Researcher: The target is a phage tail assembly protein from Psychromonas.

Target sequence: MVNKITKKVELIKPIDVEEGEPIKSVELREPRAGEMRGLSFTNIMQLDVDTMTVLIPRISDLTERQMLNLSPVNMTPLFTGVVGFFVHIDSPSE

Starting binder: MSKIELYVRVLIKDVQLLIKEYGPDSPEYKRELNLEEIAFKDPLIEDLSGIFDREELRRVIREAGRELAEKARSPEEAREIIRRRFASLLERA

In silico complex, binder last:
Amino acid sequence: MVNKITKKVELIKPIDVEEGEPIKSVELREPRAGEMRGLSFTNIMQLDVDTMTVLIPRISDLTERQMLNLSPVNMTPLFTGVVGFFVHIDSPSE
Amino acid sequence: MSKIELYVRVLIKDVQLLIKEYGPDSPEYKRELNLEEIAFKDPLIEDLSGIFDREELRRVIREAGRELAEKARSPEEAREIIRRRFASLLERA
Repeated sequence: MVNKITKKVELIKPIDVEEGEPIKSVELREPRAGEMRGLSFTNIMQLDVDTMTVLIPRISDLTERQMLNLSPVNMTPLFTGVVGFFVHIDSPSE
Repeated sequence: MSKIELYVRVLIKDVQLLIKEYGPDSPEYKRELNLEEIAFKDPLIEDLSGIFDREELRRVIREAGRELAEKARSPEEAREIIRRRFASLLERA
């Protein structure tokens, strides 16, 4: 199986790149055991910036440098998107 | 953790990071603090609009944003303001 579970999140402030249009949205892939290596699930659930700065480049096209220069406002879509992979989306009846 | 609790925690974290990055008196903080934009770009907003009235959500967010701009001078004050403004929603979740 080569298909991956992903979600697309819209950034609040586009990220400038050296060539091309600024990044306006980010596709996050569902983290697997390899991407989780060395990372604490508790820190992810607590929105630890250092942990997210390591994880997000492993599951997206963003680089660690882009995360280190990330505008604080973009934390909302990215961190919510990441935590959403671990928290079951409630069914309508719950 | 409920969806509204996660939503509120992320919102608090974002505002706290803005205060730490720019300082509460800076033009950058005041320019970047657009709580309605931040809150409605959160991926959870559509789920929450199914749980709570969307106009109630917008009103709470706008009132929180106004109070943050007027009064929040520290990360802890921002947390207290946001949790107080969202308290009714948090209790219903």

Modeller: The structures and binding effects discussed here are plausible, but all are computed rather than measured.

Researcher: Binder R9, in helix 1, grazes target L47. True or false: R9K is predicted to cost some binding.

Modeller: False; predicted binding is retained. Lysine keeps the positive charge and rests against L47, but offers no clear advantage, so R9 stays.

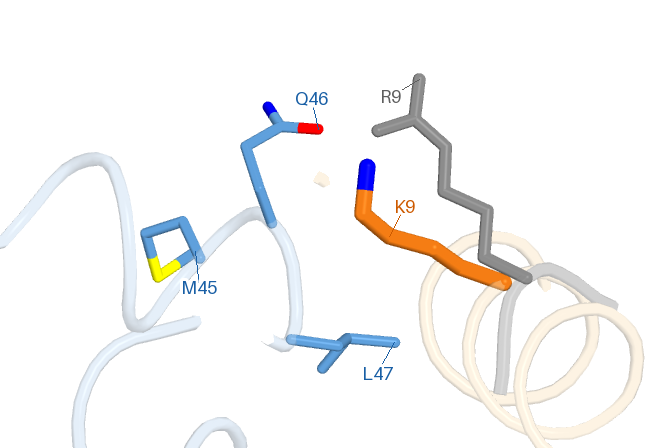
R9K beside target M45, Q46 and L47, with the old side chain gray, the new one orange and the target's residues blue. These views use one predicted model apiece and draw its polar contacts as dashes; the description keeps to bonds found in a majority of the models.

Researcher: Binder L6, also in helix 1, lies against target V83. Would L6A be expected to bind less well than the starting design?

Modeller: Yes, less well, and it cannot be placed reliably on the target. Alanine is probably too short to cover V83.

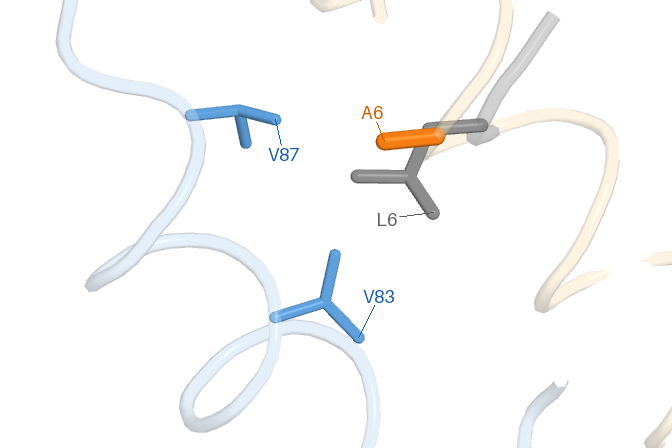
L6A with target V83 and V87.

Researcher: The binder's loop residue P43 touches target P77 and T80, while G50 in helix 4 has no lasting contact. Does P43V+G50S show enhanced predicted affinity?

Modeller: No, greatly diminished, with an uncertain binding position. Proline and glycine both shape the backbone, so either replacement could be responsible.

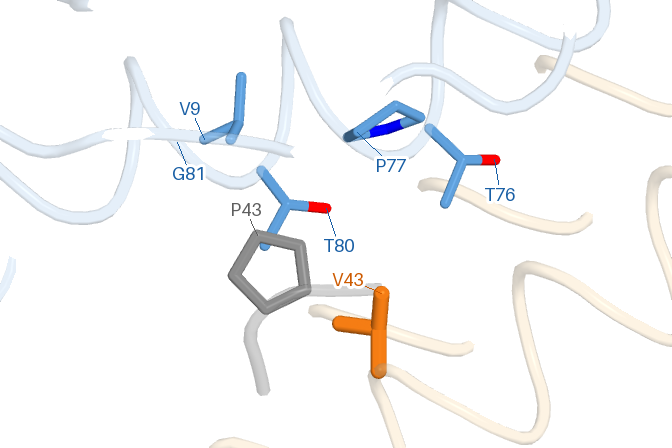
P43V overlaid on the earlier design's pose, near target P77 and T80.

Researcher: Binder D14, in helix 1, touches target V73 and hydrogen-bonds to T76, including its backbone. I51 in helix 4 makes no steady contact. Is modelled complex formation favoured or disfavoured by D14M+I51V?

Modeller: Favoured, making this the best design so far. M14 keeps the V73 contact without the hydrogen bonds, and V51 stays off the target. Methionine may suit this greasy patch better than a partly buried charge, though the replacements' effects cannot be separated.

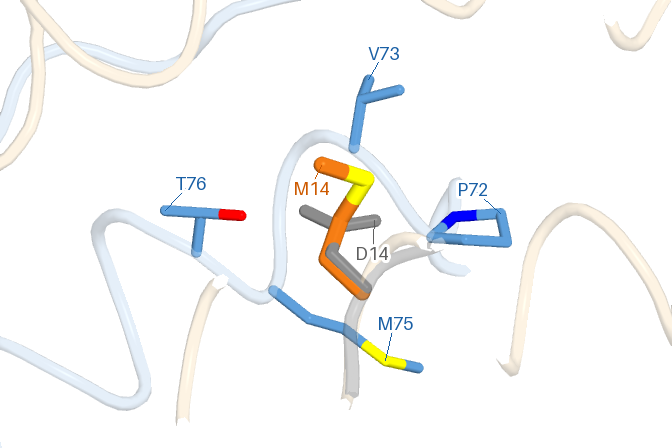
D14M among target P72, V73, M75 and T76.

Researcher: Binder F40, in helix 3, has no steady contact, while D42 in the next loop touches and hydrogen-bonds to target T80. I'm curious whether F40L+D42N is predicted to hold the target more firmly than the best design so far.

Modeller: Yes, more firmly, so both are carried forward. N42 keeps the same T80 contacts, and L40 adds none. A neutral amide may be easier to bury than a carboxylate, but L40 could also contribute.

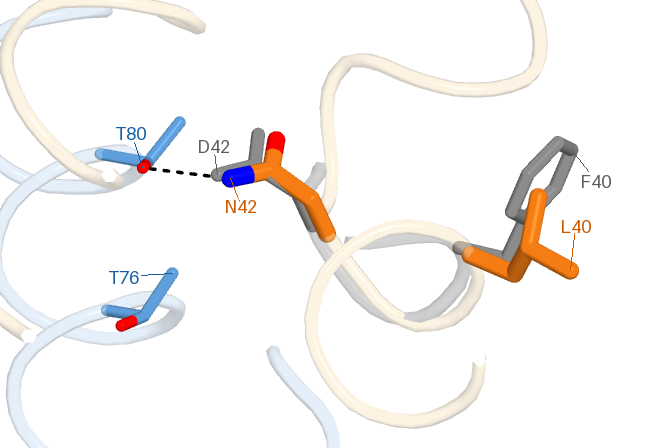
D42N and F40L with target T76 and T80.

Researcher: Binder D25 sits in a loop, without steady target contact. True or false: D25R would lose some predicted binding.

Modeller: False; predicted binding improves, and this becomes the best design so far. R25 makes no steady contact either, so the contacts don't explain the gain.

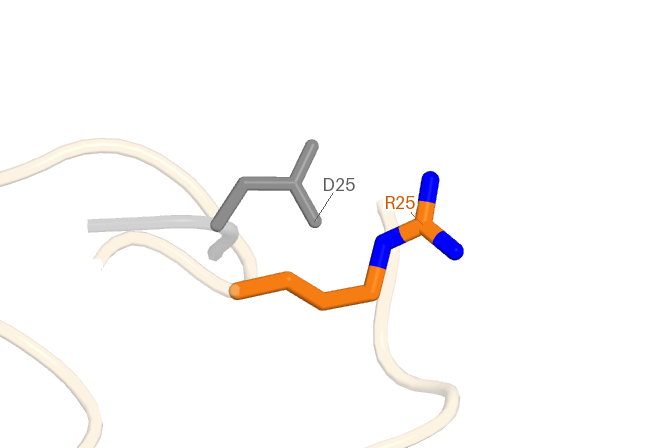
D25R, with no target residue close enough to draw.

Researcher: Binder L6 meets target V83, and P43 now touches target V9, P77 and T80. Would L6A+P43V bind less well in the model?

Modeller: Yes, much less well. A6 only brushes V83 and V87, and V43 retains just T80. The binder shifts, and its K13 loses a hydrogen bond to the target's L47 backbone. Loosening both hydrophobic contacts may let it slide.

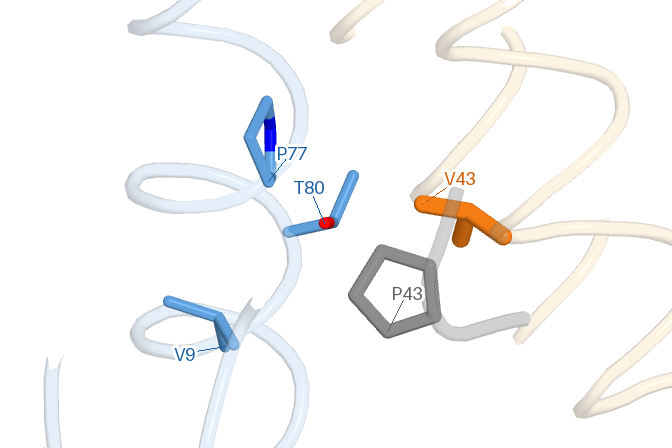
P43V with target V9, P77 and T80.

Researcher: Does P43V alone, at that same V9, P77 and T80 patch, enhance predicted affinity?

Modeller: No, it is sharply diminished. Valine merely skims target K8, V9, T80 and G81, and binder K13 again loses its hydrogen bond. Valine is also nonpolar, so proline's ring shape and rigidity probably matter.

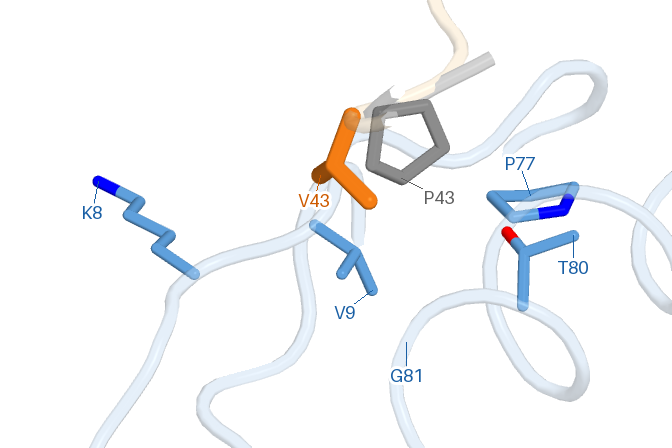
P43V near target K8, V9, P77, T80 and G81.

Researcher: Binder I4, in helix 1, has no lasting contact; I38 in helix 3 nestles against target I12, V73 and T76. Is the predicted complex favoured or disfavoured by I4L+I38E?

Modeller: Strongly disfavoured. E38 keeps only I12, while L4 stays clear of the target. A charge in this largely hydrophobic pocket is the likelier cause, though it isn't isolated.

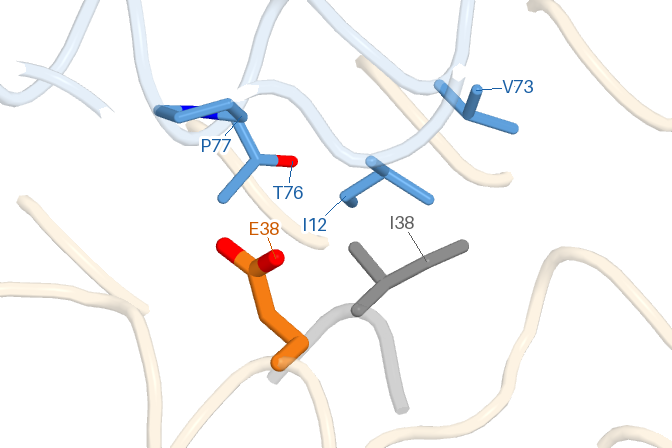
I38E with target I12, V73, T76 and P77.

Researcher: Binder L6 covers target V83, and E36 in helix 3 has no steady partner on the target. I wonder whether L6A+E36Q gives firmer predicted binding.

Modeller: No, far weaker, with no dependable placement. The earlier L6A result points to the shortened side chain.

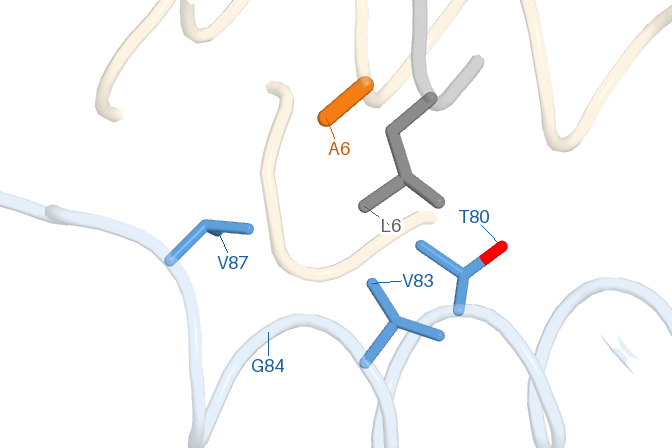
L6A near target T80, V83, G84 and V87.

Researcher: Neither binder E36 nor E91, in helix 6, steadily touches the target. True or false: E36Q+E91R would cost predicted binding.

Modeller: False; predicted binding is about the same, and neither is adopted. Both remain off the interface, although binder N42 loses T80 and K41 gains target E10. This tolerance further implicates L6A in the previous variant.

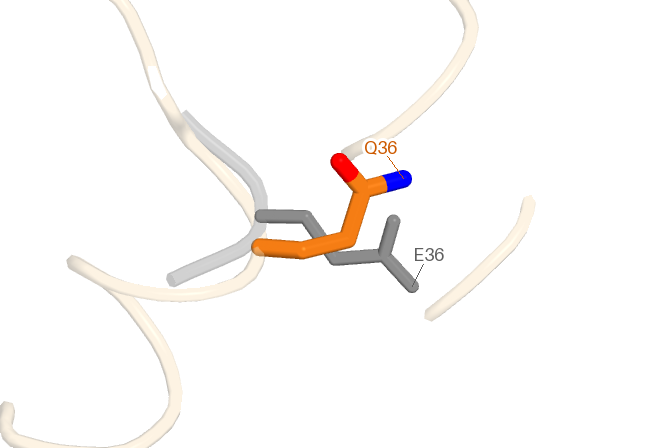
E36Q, with no target residue within drawing range.

Researcher: Would G50S alone, at a binder position without steady target contact, be expected to bind less well?

Modeller: Yes, less well. Serine makes no steady contact either, leaving the loss unexplained by the interface.

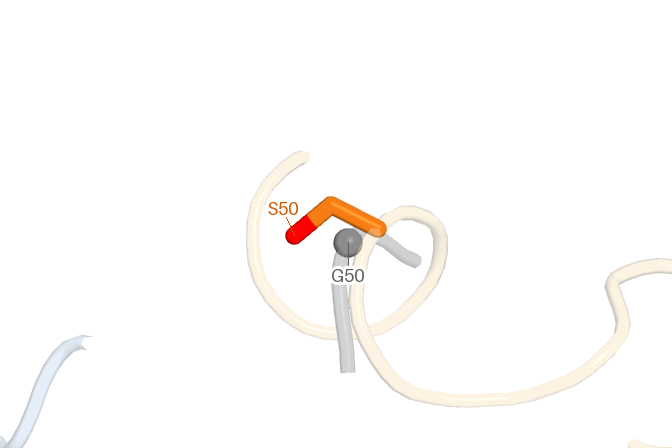
G50S, with no target residue near enough to show.

Researcher: Binder P43 touches target V9, P77 and T80, and L44 in helix 4 also leans on T80. Does P43V+L44F enhance computed affinity?

Modeller: No, it falls steeply, and the binder's position is uncertain. P43V is already costly alone, so this says little about phenylalanine.

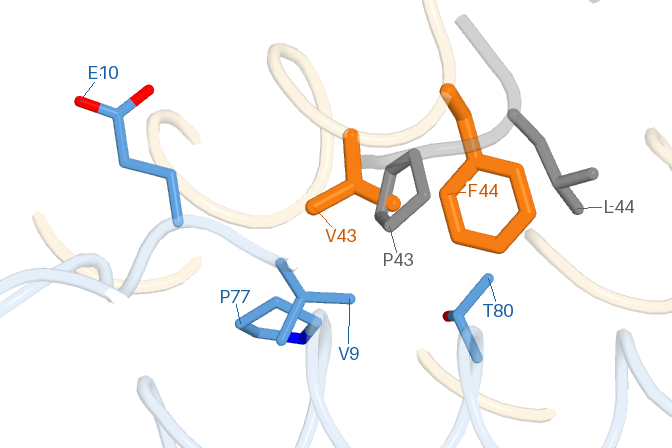
P43V and L44F superimposed on the earlier design's pose, near target V9, P77 and T80.

Researcher: Binder L6 still rests on target V83. Does L6A alone favour or disfavour the modelled complex in the best design so far?

Modeller: It strongly disfavours it. A6 hardly reaches V83, and binder M14 loses a contact with target P72. Leucine's length seems to anchor helix 1.

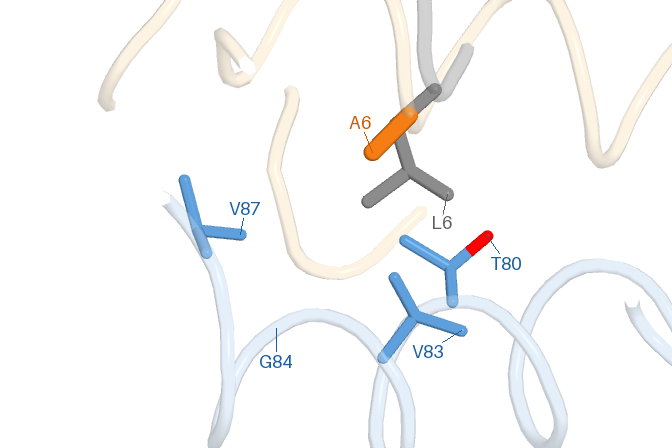
L6A facing target T80, V83, G84 and V87.

Researcher: Binder K13, in helix 1, lies along target L47 and hydrogen-bonds to its backbone; I38 meets target I12, V73 and T76. Is K13L+I38F predicted to hold on more firmly?

Modeller: No, much less firmly. L13 touches target V49 and F79 but cannot make that side-chain hydrogen bond, and F38 keeps only I12. The lost bond, an ill-fitting ring or both could be responsible.

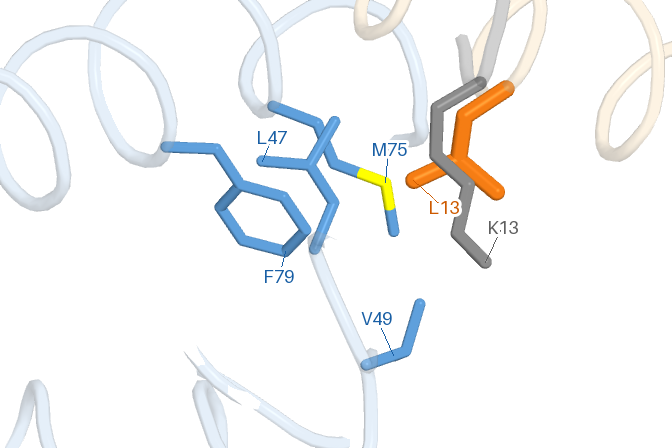
K13L with target L47, V49, M75 and F79.

Researcher: Binder L11, in helix 1, just brushes target T76. True or false: L11F would sacrifice predicted binding.

Modeller: True, predicted binding drops greatly. F11 has no steady contact. Binder K41 gains a hydrogen bond to the target backbone, but K13 loses its own and M14 leaves target P72. The bulky ring may displace helix 1.

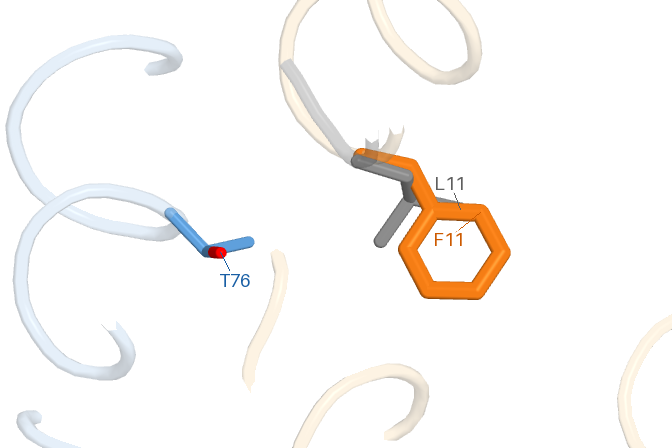
L11F beside target T76.

Researcher: Binder I38 sits against target I12, V73 and T76, and N42 hydrogen-bonds to target T80. Would I38D+N42Y be expected to bind less well?

Modeller: Yes, far less well. D38 retains only I12. Y42 trades T80 for I12, T76 and P77, while binder P43 loses P77 and T80. Both the charge and the added bulk could disturb the fit.

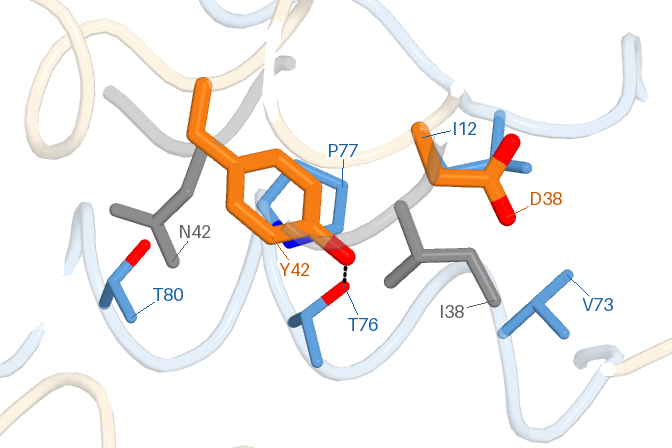
N42Y and I38D among target I12, V73, T76, P77 and T80.

Researcher: Binder E21, in helix 1, grazes target P72, and P43 touches target V9, P77 and T80. Does E21L+P43D show enhanced predicted affinity?

Modeller: No, much diminished. L21 settles against P72, but D43 has no steady contact, and binder K13 and N42 lose their hydrogen bonds. Losing proline is the likelier cause, given P43V.

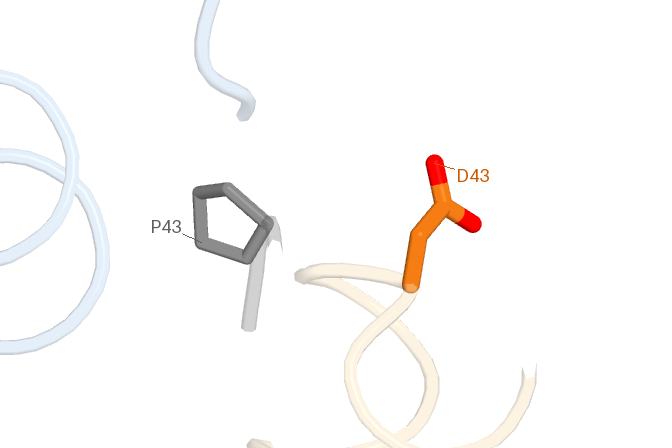
P43D with the old binder overlaid on the new pose, and no target residue close enough to draw.

Researcher: Binder L17, in helix 1, contacts target V49, P72 and M75; E32 in helix 2 forms a salt bridge with the target's K13. Is the computed complex favoured or disfavoured by L17I+E32L?

Modeller: Heavily disfavoured. I17 loses V49, and L32 touches target V73 in place of the salt bridge. Binder K13 also loses its hydrogen bond. Isoleucine's different branching and the missing charge are both plausible causes.

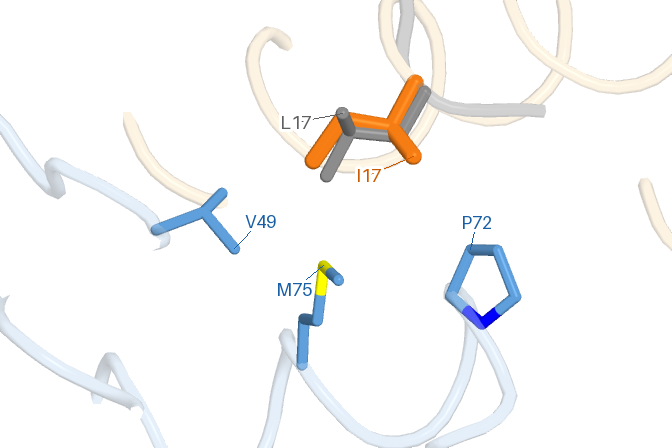
L17I with target V49, P72 and M75.

Researcher: Which design comes out best overall?

Modeller: The one carrying D14M+D25R+F40L+D42N+I51V. It is predicted to bind far better than the start, with a confidently modelled interface.

Its sequence: MSKIELYVRVLIKMVQLLIKEYGPRSPEYKRELNLEEIALKNPLIEDLSGVFDREELRRVIREAGRELAEKARSPEEAREIIRRRFASLLERA

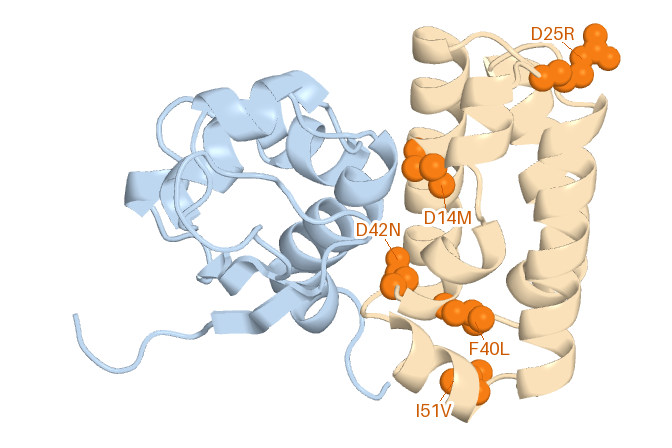
The final complex, with the target pale blue, the binder pale orange and side chains that differ from the start as orange spheres.

Researcher: What does this target want from a binder?

Modeller: The predictions favour nonpolar side chains that fit its helical face closely. Binder L6 covers target V83, V10 meets L47 and T76, and M14, L17 and L18 surround the patch formed by V49, P72, V73 and M75. Binder I38 sits between target I12, V73 and T76, P43 fits against V9, P77 and T80, and L44 adds to the T80 contact.

The favoured design also has polar links: binder K13 to the target's L47 backbone, N42 to target T80, and E32 to target K13. It keeps R25 too, for an unexplained gain.

The clearest things to avoid are shortening binder L6, replacing P43, putting phenylalanine at position 11 and putting serine at 50. Acidic or aromatic residues at 38, tyrosine at 42, leucine at 13 or 32, and isoleucine at 17 also look unfavourable, although that evidence comes only from paired replacements.